Engineer: The target is a Mycobacterium glyoxalase/bleomycin resistance protein/dioxygenase.

Target sequence: MTNLANLDCMNVQPIPEGYTSLTPFLVVDGAEAAISFYIDVFGATLVEKMAGPNDTIAHAELDFGHGRLQLSDPNPGYHLEAPGRTESVTHSVVFYCTDVDAVLARAQRAGATVREEAQTFVTGDRFGSIVDPFGQRWSIMTRVEDMDPAEREHRLASWGADNL

Starting minibinder: SREERIEEAKKLLRRALDIIQKGKASEGEKREIRRLAQRGAQLAADSTQLQIVARSLIDLAEAMR

Predicted structure:
Amino acid sequence: MTNLANLDCMNVQPIPEGYTSLTPFLVVDGAEAAISFYIDVFGATLVEKMAGPNDTIAHAELDFGHGRLQLSDPNPGYHLEAPGRTESVTHSVVFYCTDVDAVLARAQRAGATVREEAQTFVTGDRFGSIVDPFGQRWSIMTRVEDMDPAEREHRLASWGADNL
Amino acid sequence: SREERIEEAKKLLRRALDIIQKGKASEGEKREIRRLAQRGAQLAADSTQLQIVARSLIDLAEAMR
Repeated sequence: MTNLANLDCMNVQPIPEGYTSLTPFLVVDGAEAAISFYIDVFGATLVEKMAGPNDTIAHAELDFGHGRLQLSDPNPGYHLEAPGRTESVTHSVVFYCTDVDAVLARAQRAGATVREEAQTFVTGDRFGSIVDPFGQRWSIMTRVEDMDPAEREHRLASWGADNL
Repeated sequence: SREERIEEAKKLLRRALDIIQKGKASEGEKREIRRLAQRGAQLAADSTQLQIVARSLIDLAEAMR
């Protein structure tokens, strides 16, 4: 038997369409420019942008297709600080995509520093990494070959004999 | 230093791989593989390649059931 409370529960999607259980929230100094960077480099689309004081962005959300990213300018009143310009970070985000090389090229042209040049590891993972102009660390990853556990073990063992 | 952490990570990952290469692993050995790989990943946080290695070793241990 369905009552009004049950109908309300069945019509509500507690995890809204387009979201996963995790959505990163980044603090970036220069959020307007960061939005442009993430659109240009990662192919994100703008979902919402809410103004804050002094021409800041209080909140913005980008759709990456397989997940979403939220961000704001710094706000000391809420203890929101952008990352420093050190090699130390407190987090890194992994961006899975179909073409690591294209993403890295766009990121570098847009002012990111490439940390790890694009390379394909024996496990069938092609990867690189960057620090974007706002101090955020990103790993960029594409699965370019699937293999079963026996083949993966064989390749890893051969690689390890020379590298470990 | 970073270099020291990377070298220690490689040693731990080597040990985990050695257990896998025996071809059989007890549940205790599978736990040891995971422990070594997780520690190696922690030490090698700056190396995407070694992160991939650590993840692969954990996946392989899981598949040895």

Analyst: All structures and binding outcomes here are computational estimates, and none has been measured.

Engineer: What does T48P do to the binder?

Analyst: Predicted affinity is lower. T48, in helix 3, hydrogen-bonds to target E116 through both backbone and side chain. Proline still touches target E116 and F127, but lacks the amide hydrogen and hydroxyl for those bonds, which probably explains the drop. Binder D46 also loses its backbone bond to target R115.

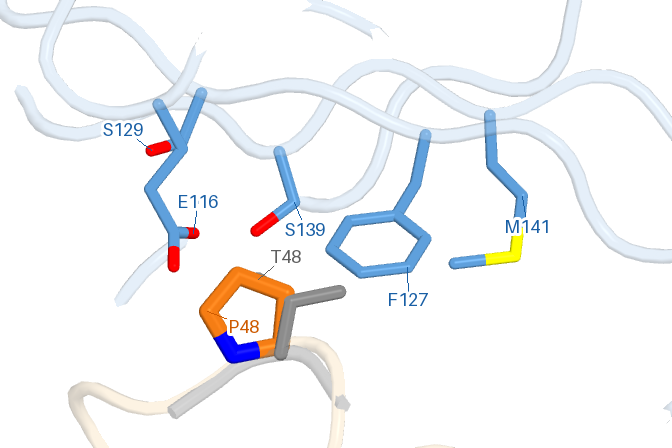
T48P beside target E116 and F127, with the old side chain gray, the new one orange and target residues blue. Throughout, dashed lines are the polar contacts of just the one model drawn; the text follows the consensus of the predictions, so the two can differ.

Engineer: And S56D?

Analyst: The modelled interaction gets stronger, so this becomes the working design. The helix 3 serine only grazes the target, whereas aspartate hydrogen-bonds to target T123 and forms a salt bridge with target R152. Binder R55 and D59 also gain bridges to target D125 and R152, respectively. Better charge pairing seems to outweigh binder I52 losing contact with target T123.

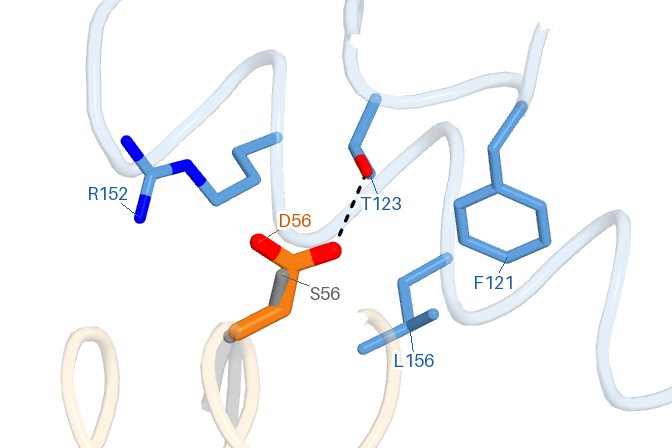
S56D near target T123, R152 and L156.

Engineer: How about I20N+I52Y+D59E+L60Y?

Analyst: That mutant is far inferior by the score. Beforehand, binder I52 rests against target F121, F127 and M141, while binder I20, D59 and L60 cover target P149, R152 and E153. The tyrosines may crowd these surfaces, but the mutant cannot be placed reliably, so its contacts are unknown.

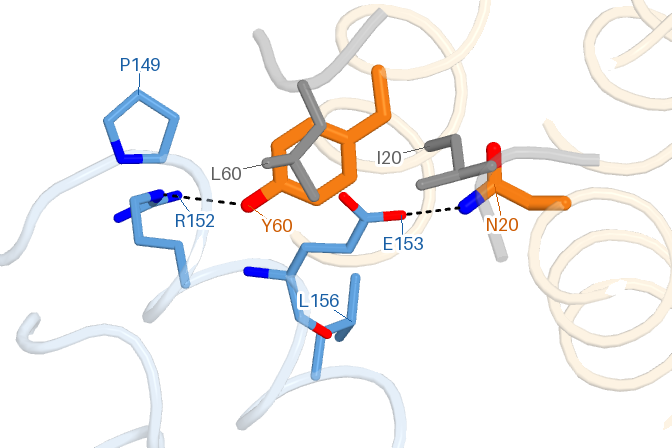
L60Y and I20N with target P149, R152, E153 and L156.

Engineer: What happens with I20V alone?

Analyst: Predicted affinity is about the same. Valine in helix 1 still leans on target E153, so isoleucine's extra carbon appears dispensable. The working design keeps I20.

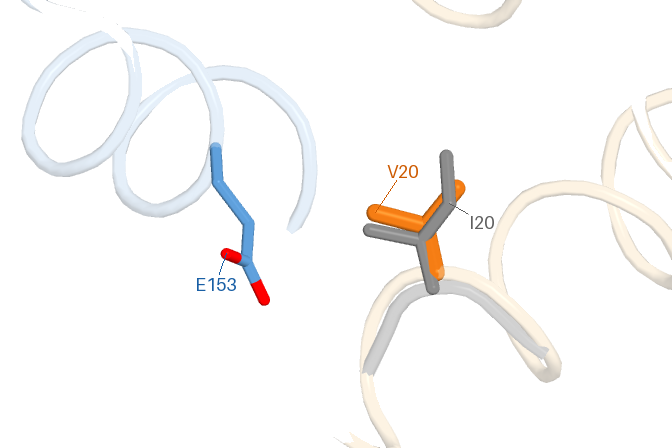
I20V next to target E153.

Engineer: What about D46S+L50M+R55F+L57I?

Analyst: The modelled interaction gets much weaker. In the binder's loop, S46 keeps the backbone bond to target R115, and in helix 3, M50 gains packing against target W159. However, F55 gives up arginine's salt bridge to target D125 and hydrogen bond to target Y96, and I57 hardly reaches target L156. Any of these losses could contribute.

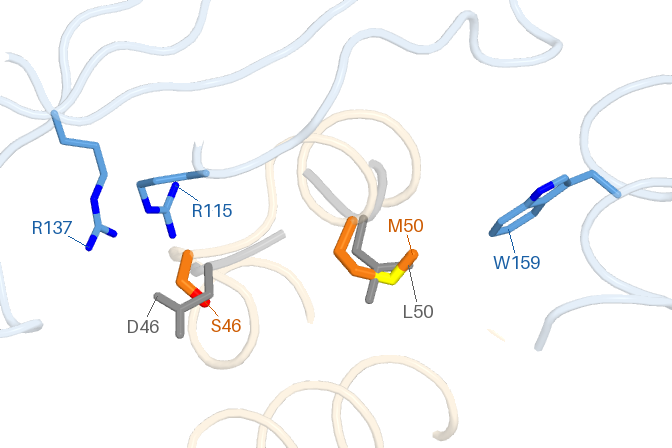
D46S and L50M with target R115, R137 and W159.

Engineer: How does I20A fare?

Analyst: It is inferior by the score. Alanine has no lasting contact with target E153. Since valine keeps that contact and does about as well as isoleucine, this position seems to need more reach than a methyl group offers.

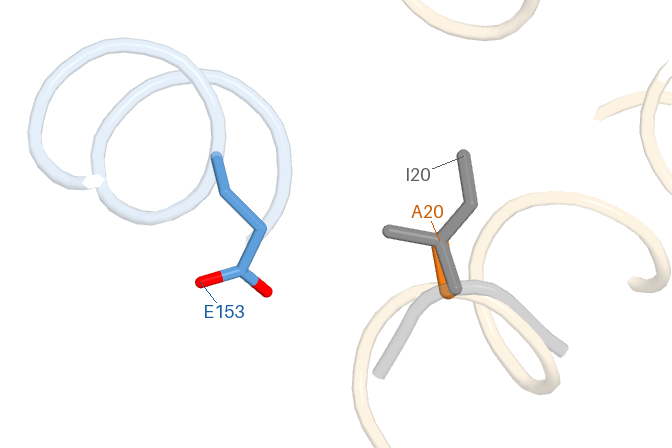
I20A alongside target E153.

Engineer: And I52L+V53A+D59I?

Analyst: Predicted affinity is higher, and all three helix 3 edits carry forward. L52 keeps target F121 and F127 while trading M141 for D125. A53 retains target F121 and W159 but leaves L156, and I59 packs against target R152 in place of a salt bridge. Binder L50 and D56 gain packing with target W159 and L156, respectively, although binder D46, T48 and Q49 each lose a contact. The smaller alanine may let the helix settle differently, but no edit can be credited alone.

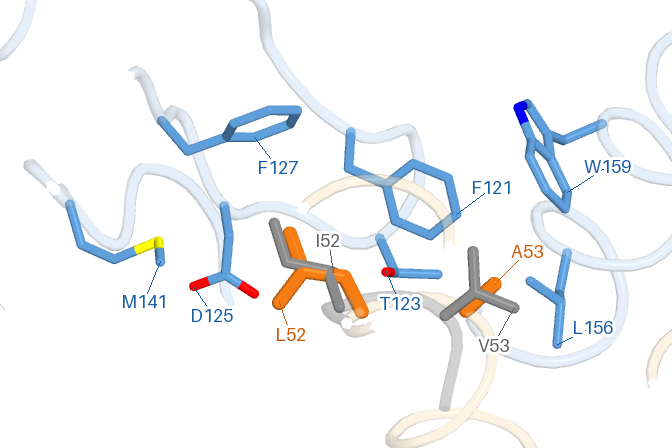
I52L and V53A among target F121, D125, F127 and W159.

Engineer: What comes of I6E+G40A+I58R+A61E?

Analyst: This mutant is superior by the score and becomes the working design. None of these positions steadily touches the target before or after, so contacts don't explain the gain. Alanine replacing glycine might stabilize helix 2, and the charges might suit exposed sites on helices 1 and 3.

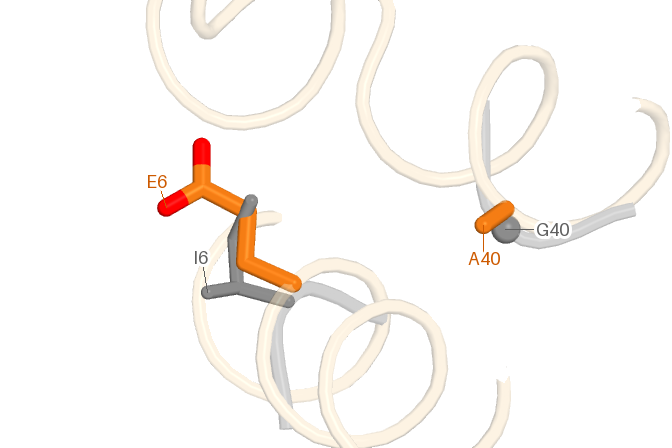
I6E and G40A, with no target residue close enough to draw.

Engineer: What about D46S+L52V+A53S?

Analyst: Predicted affinity is far lower. In the working design, D46 now forms salt bridges with target R115 and R137, while L52 and A53 cover target F121, F127 and W159. No dependable arrangement emerges for the mutant. Removing the charge, shortening the leucine and putting a hydroxyl beside aromatic rings are all plausible costs.

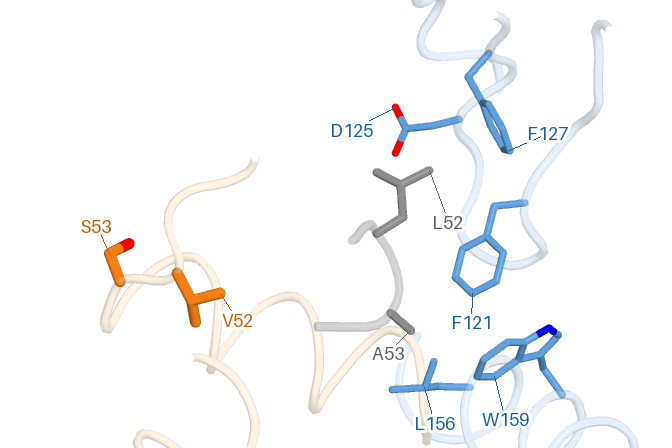
L52V and A53S laid onto the earlier design's pose, near target F121, F127 and W159.

Engineer: What does A63W do?

Analyst: The modelled interaction is essentially unchanged, and A63 stays. Near the end of helix 3, either side chain touches only target P149, so the large ring apparently finds nothing more to engage.

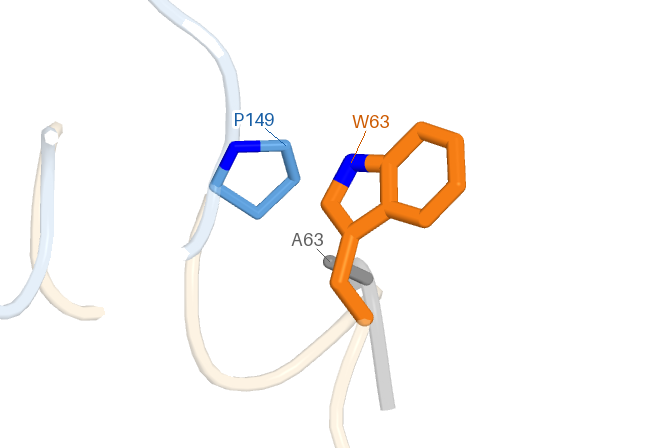
A63W beside target P149.

Engineer: And A45E+Q49N+L60Y?

Analyst: By the score, it is far inferior. Before the edits, the binder's loop residue A45 bonds through its backbone to target R137, Q49 lies against target F121 and W159, and L60 meets target P149, R152 and E153. The new placement is too uncertain to interpret. L60Y appears in an earlier mutant that also falls steeply, but neither isolates it.

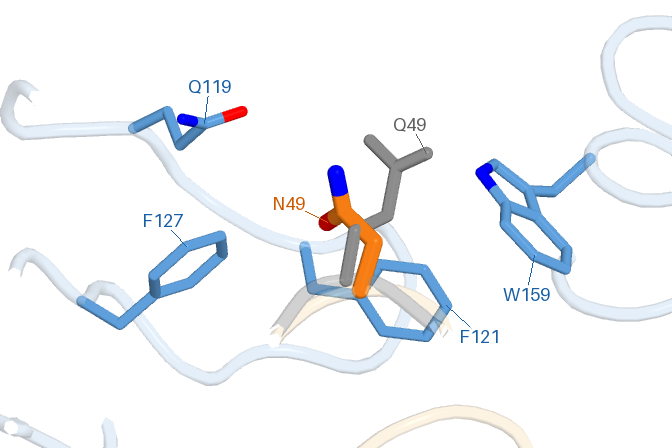
Q49N with target Q119, F121, F127 and W159.

Engineer: How does L52I+A53V+D56S+A63E compare?

Analyst: The modelled interaction becomes far weaker. Restoring serine at 56 removes the hydrogen bond to target T123 and the bridge to target R152. I52 and V53 still meet the target's aromatic rings, and E63 still touches target P149, but binder Q49 and L50 lose target W159. Given the earlier S56D result, losing aspartate probably accounts for part of the decline.

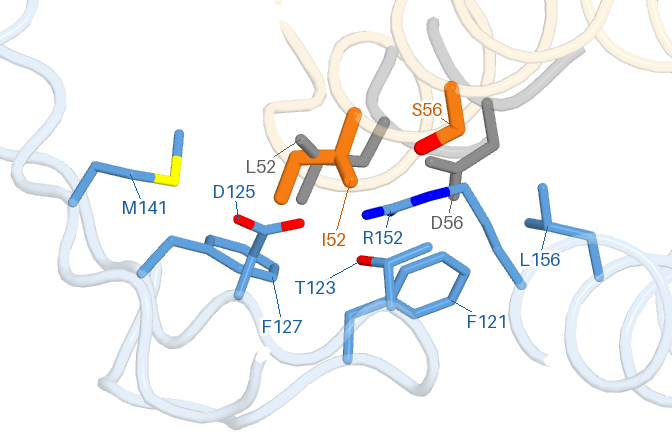
L52I and D56S near target F121, T123, F127 and R152.

Engineer: What about R14I+I20H+D56Y?

Analyst: Predicted affinity is much lower. Isoleucine cannot reproduce the side-chain hydrogen bond from R14, in helix 1, to the backbone of target G160. Histidine alters the group facing target E153, and tyrosine lacks the charge that pairs with target R152. These are chemical inferences, as the mutant has no trustworthy modelled pose.

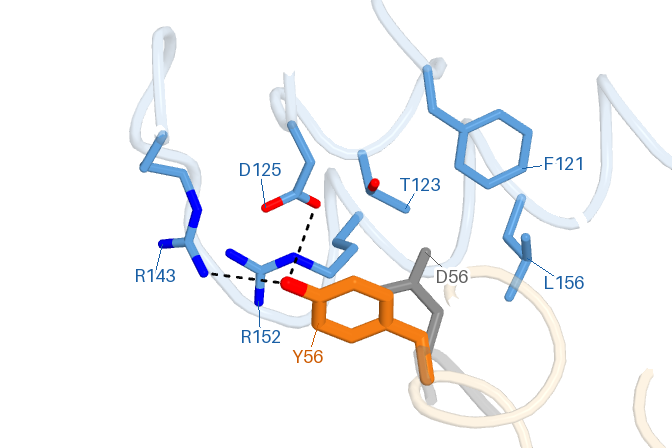
D56Y among target T123, R152 and L156.

Engineer: And L60N by itself?

Analyst: The modelled interaction gets weaker. Asparagine keeps leucine's neighbors and adds hydrogen bonds to target R152 and the backbone of target P149. Yet target R152 loses its bridge to binder D56 and its packing with binder I59, and binder L13 leaves target L164. The new bonds may draw the arginine away from better partners.

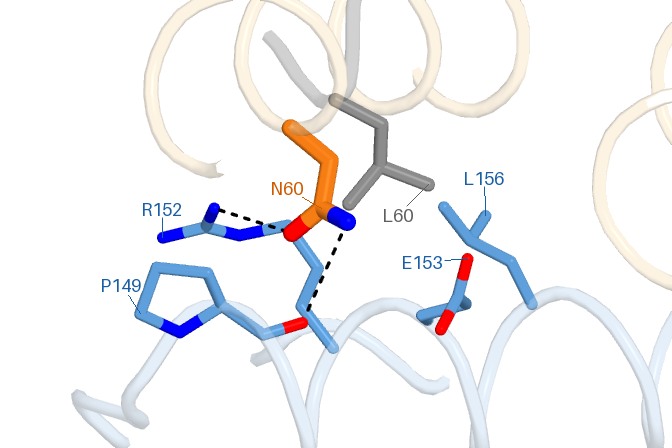
L60N with target P149, R152 and E153.

Engineer: What happens with R14Y+L50F+L52F+L60F?

Analyst: That combination is far inferior by the score. It replaces the arginine bonded to target G160 and the leucines lying against target W159, F121 and P149, among others. Rigid rings may fit these surfaces poorly, but without a reliable placement the cause stays open.

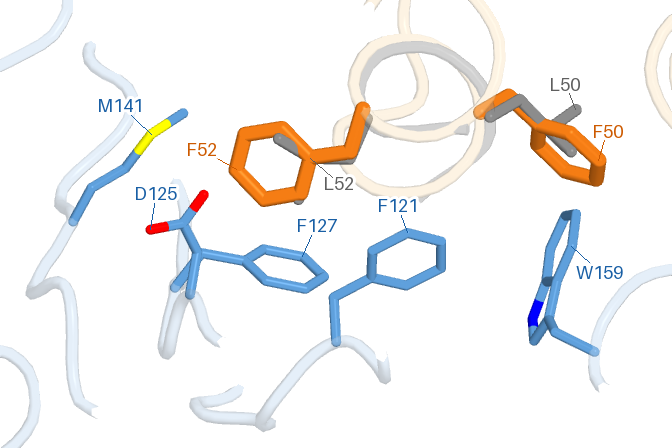
L52F and L50F near target F121, F127 and W159.

Engineer: And D56R?

Analyst: Predicted affinity is far lower. Aspartate's bonds to target T123 and R152 disappear. Arginine bridges to target D125 instead, while binder R55 loses that partner, and the new positive charge sits near target R143 and R152, where repulsion is likely. Helix 1 also loses packing against target E153 and L156.

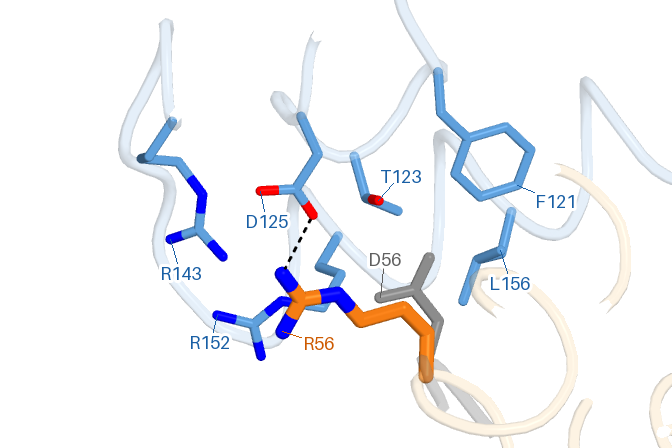
D56R among target T123, D125, R143 and R152.

Engineer: Which design is best overall?

Analyst: It is the working design carrying S56D, I52L+V53A+D59I and I6E+G40A+I58R+A61E. Its predicted affinity is far higher than the starting design's, and its interface is modelled with confidence.

Final sequence: SREEREEEAKKLLRRALDIIQKGKASEGEKREIRRLAQRAAQLAADSTQLQLAARDLRILEEAMR

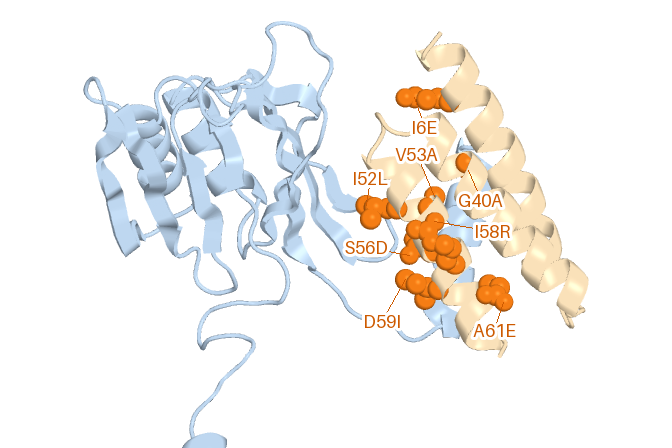
The whole final complex, with the target pale blue, the binder pale orange and side chains that differ from the start as orange spheres.

Engineer: What does this target want from a binder?

Analyst: The predictions most clearly favor aspartate at binder position 56, paired with target T123 and R152, with R55 beside it bridging to target D125. They also favor threonine at 48 for bonding to target E116, while binder D46 faces target R115 and R137.

Against the target's aromatic F121, F127 and W159, the preferred binder set is Q49, L50, L52 and a small A53, though that evidence comes from combined edits. Along the target helix from P149 to L156, the models favor aliphatic packing, with leucine at binder position 60 and isoleucine or valine at 20, accompanied by L57 and I59. Binder R14 extends the interface to target G160 and L164.

The predictions argue against proline at binder position 48, arginine at 56, alanine at 20, asparagine at 60, and several new aromatic rings at once across the interface.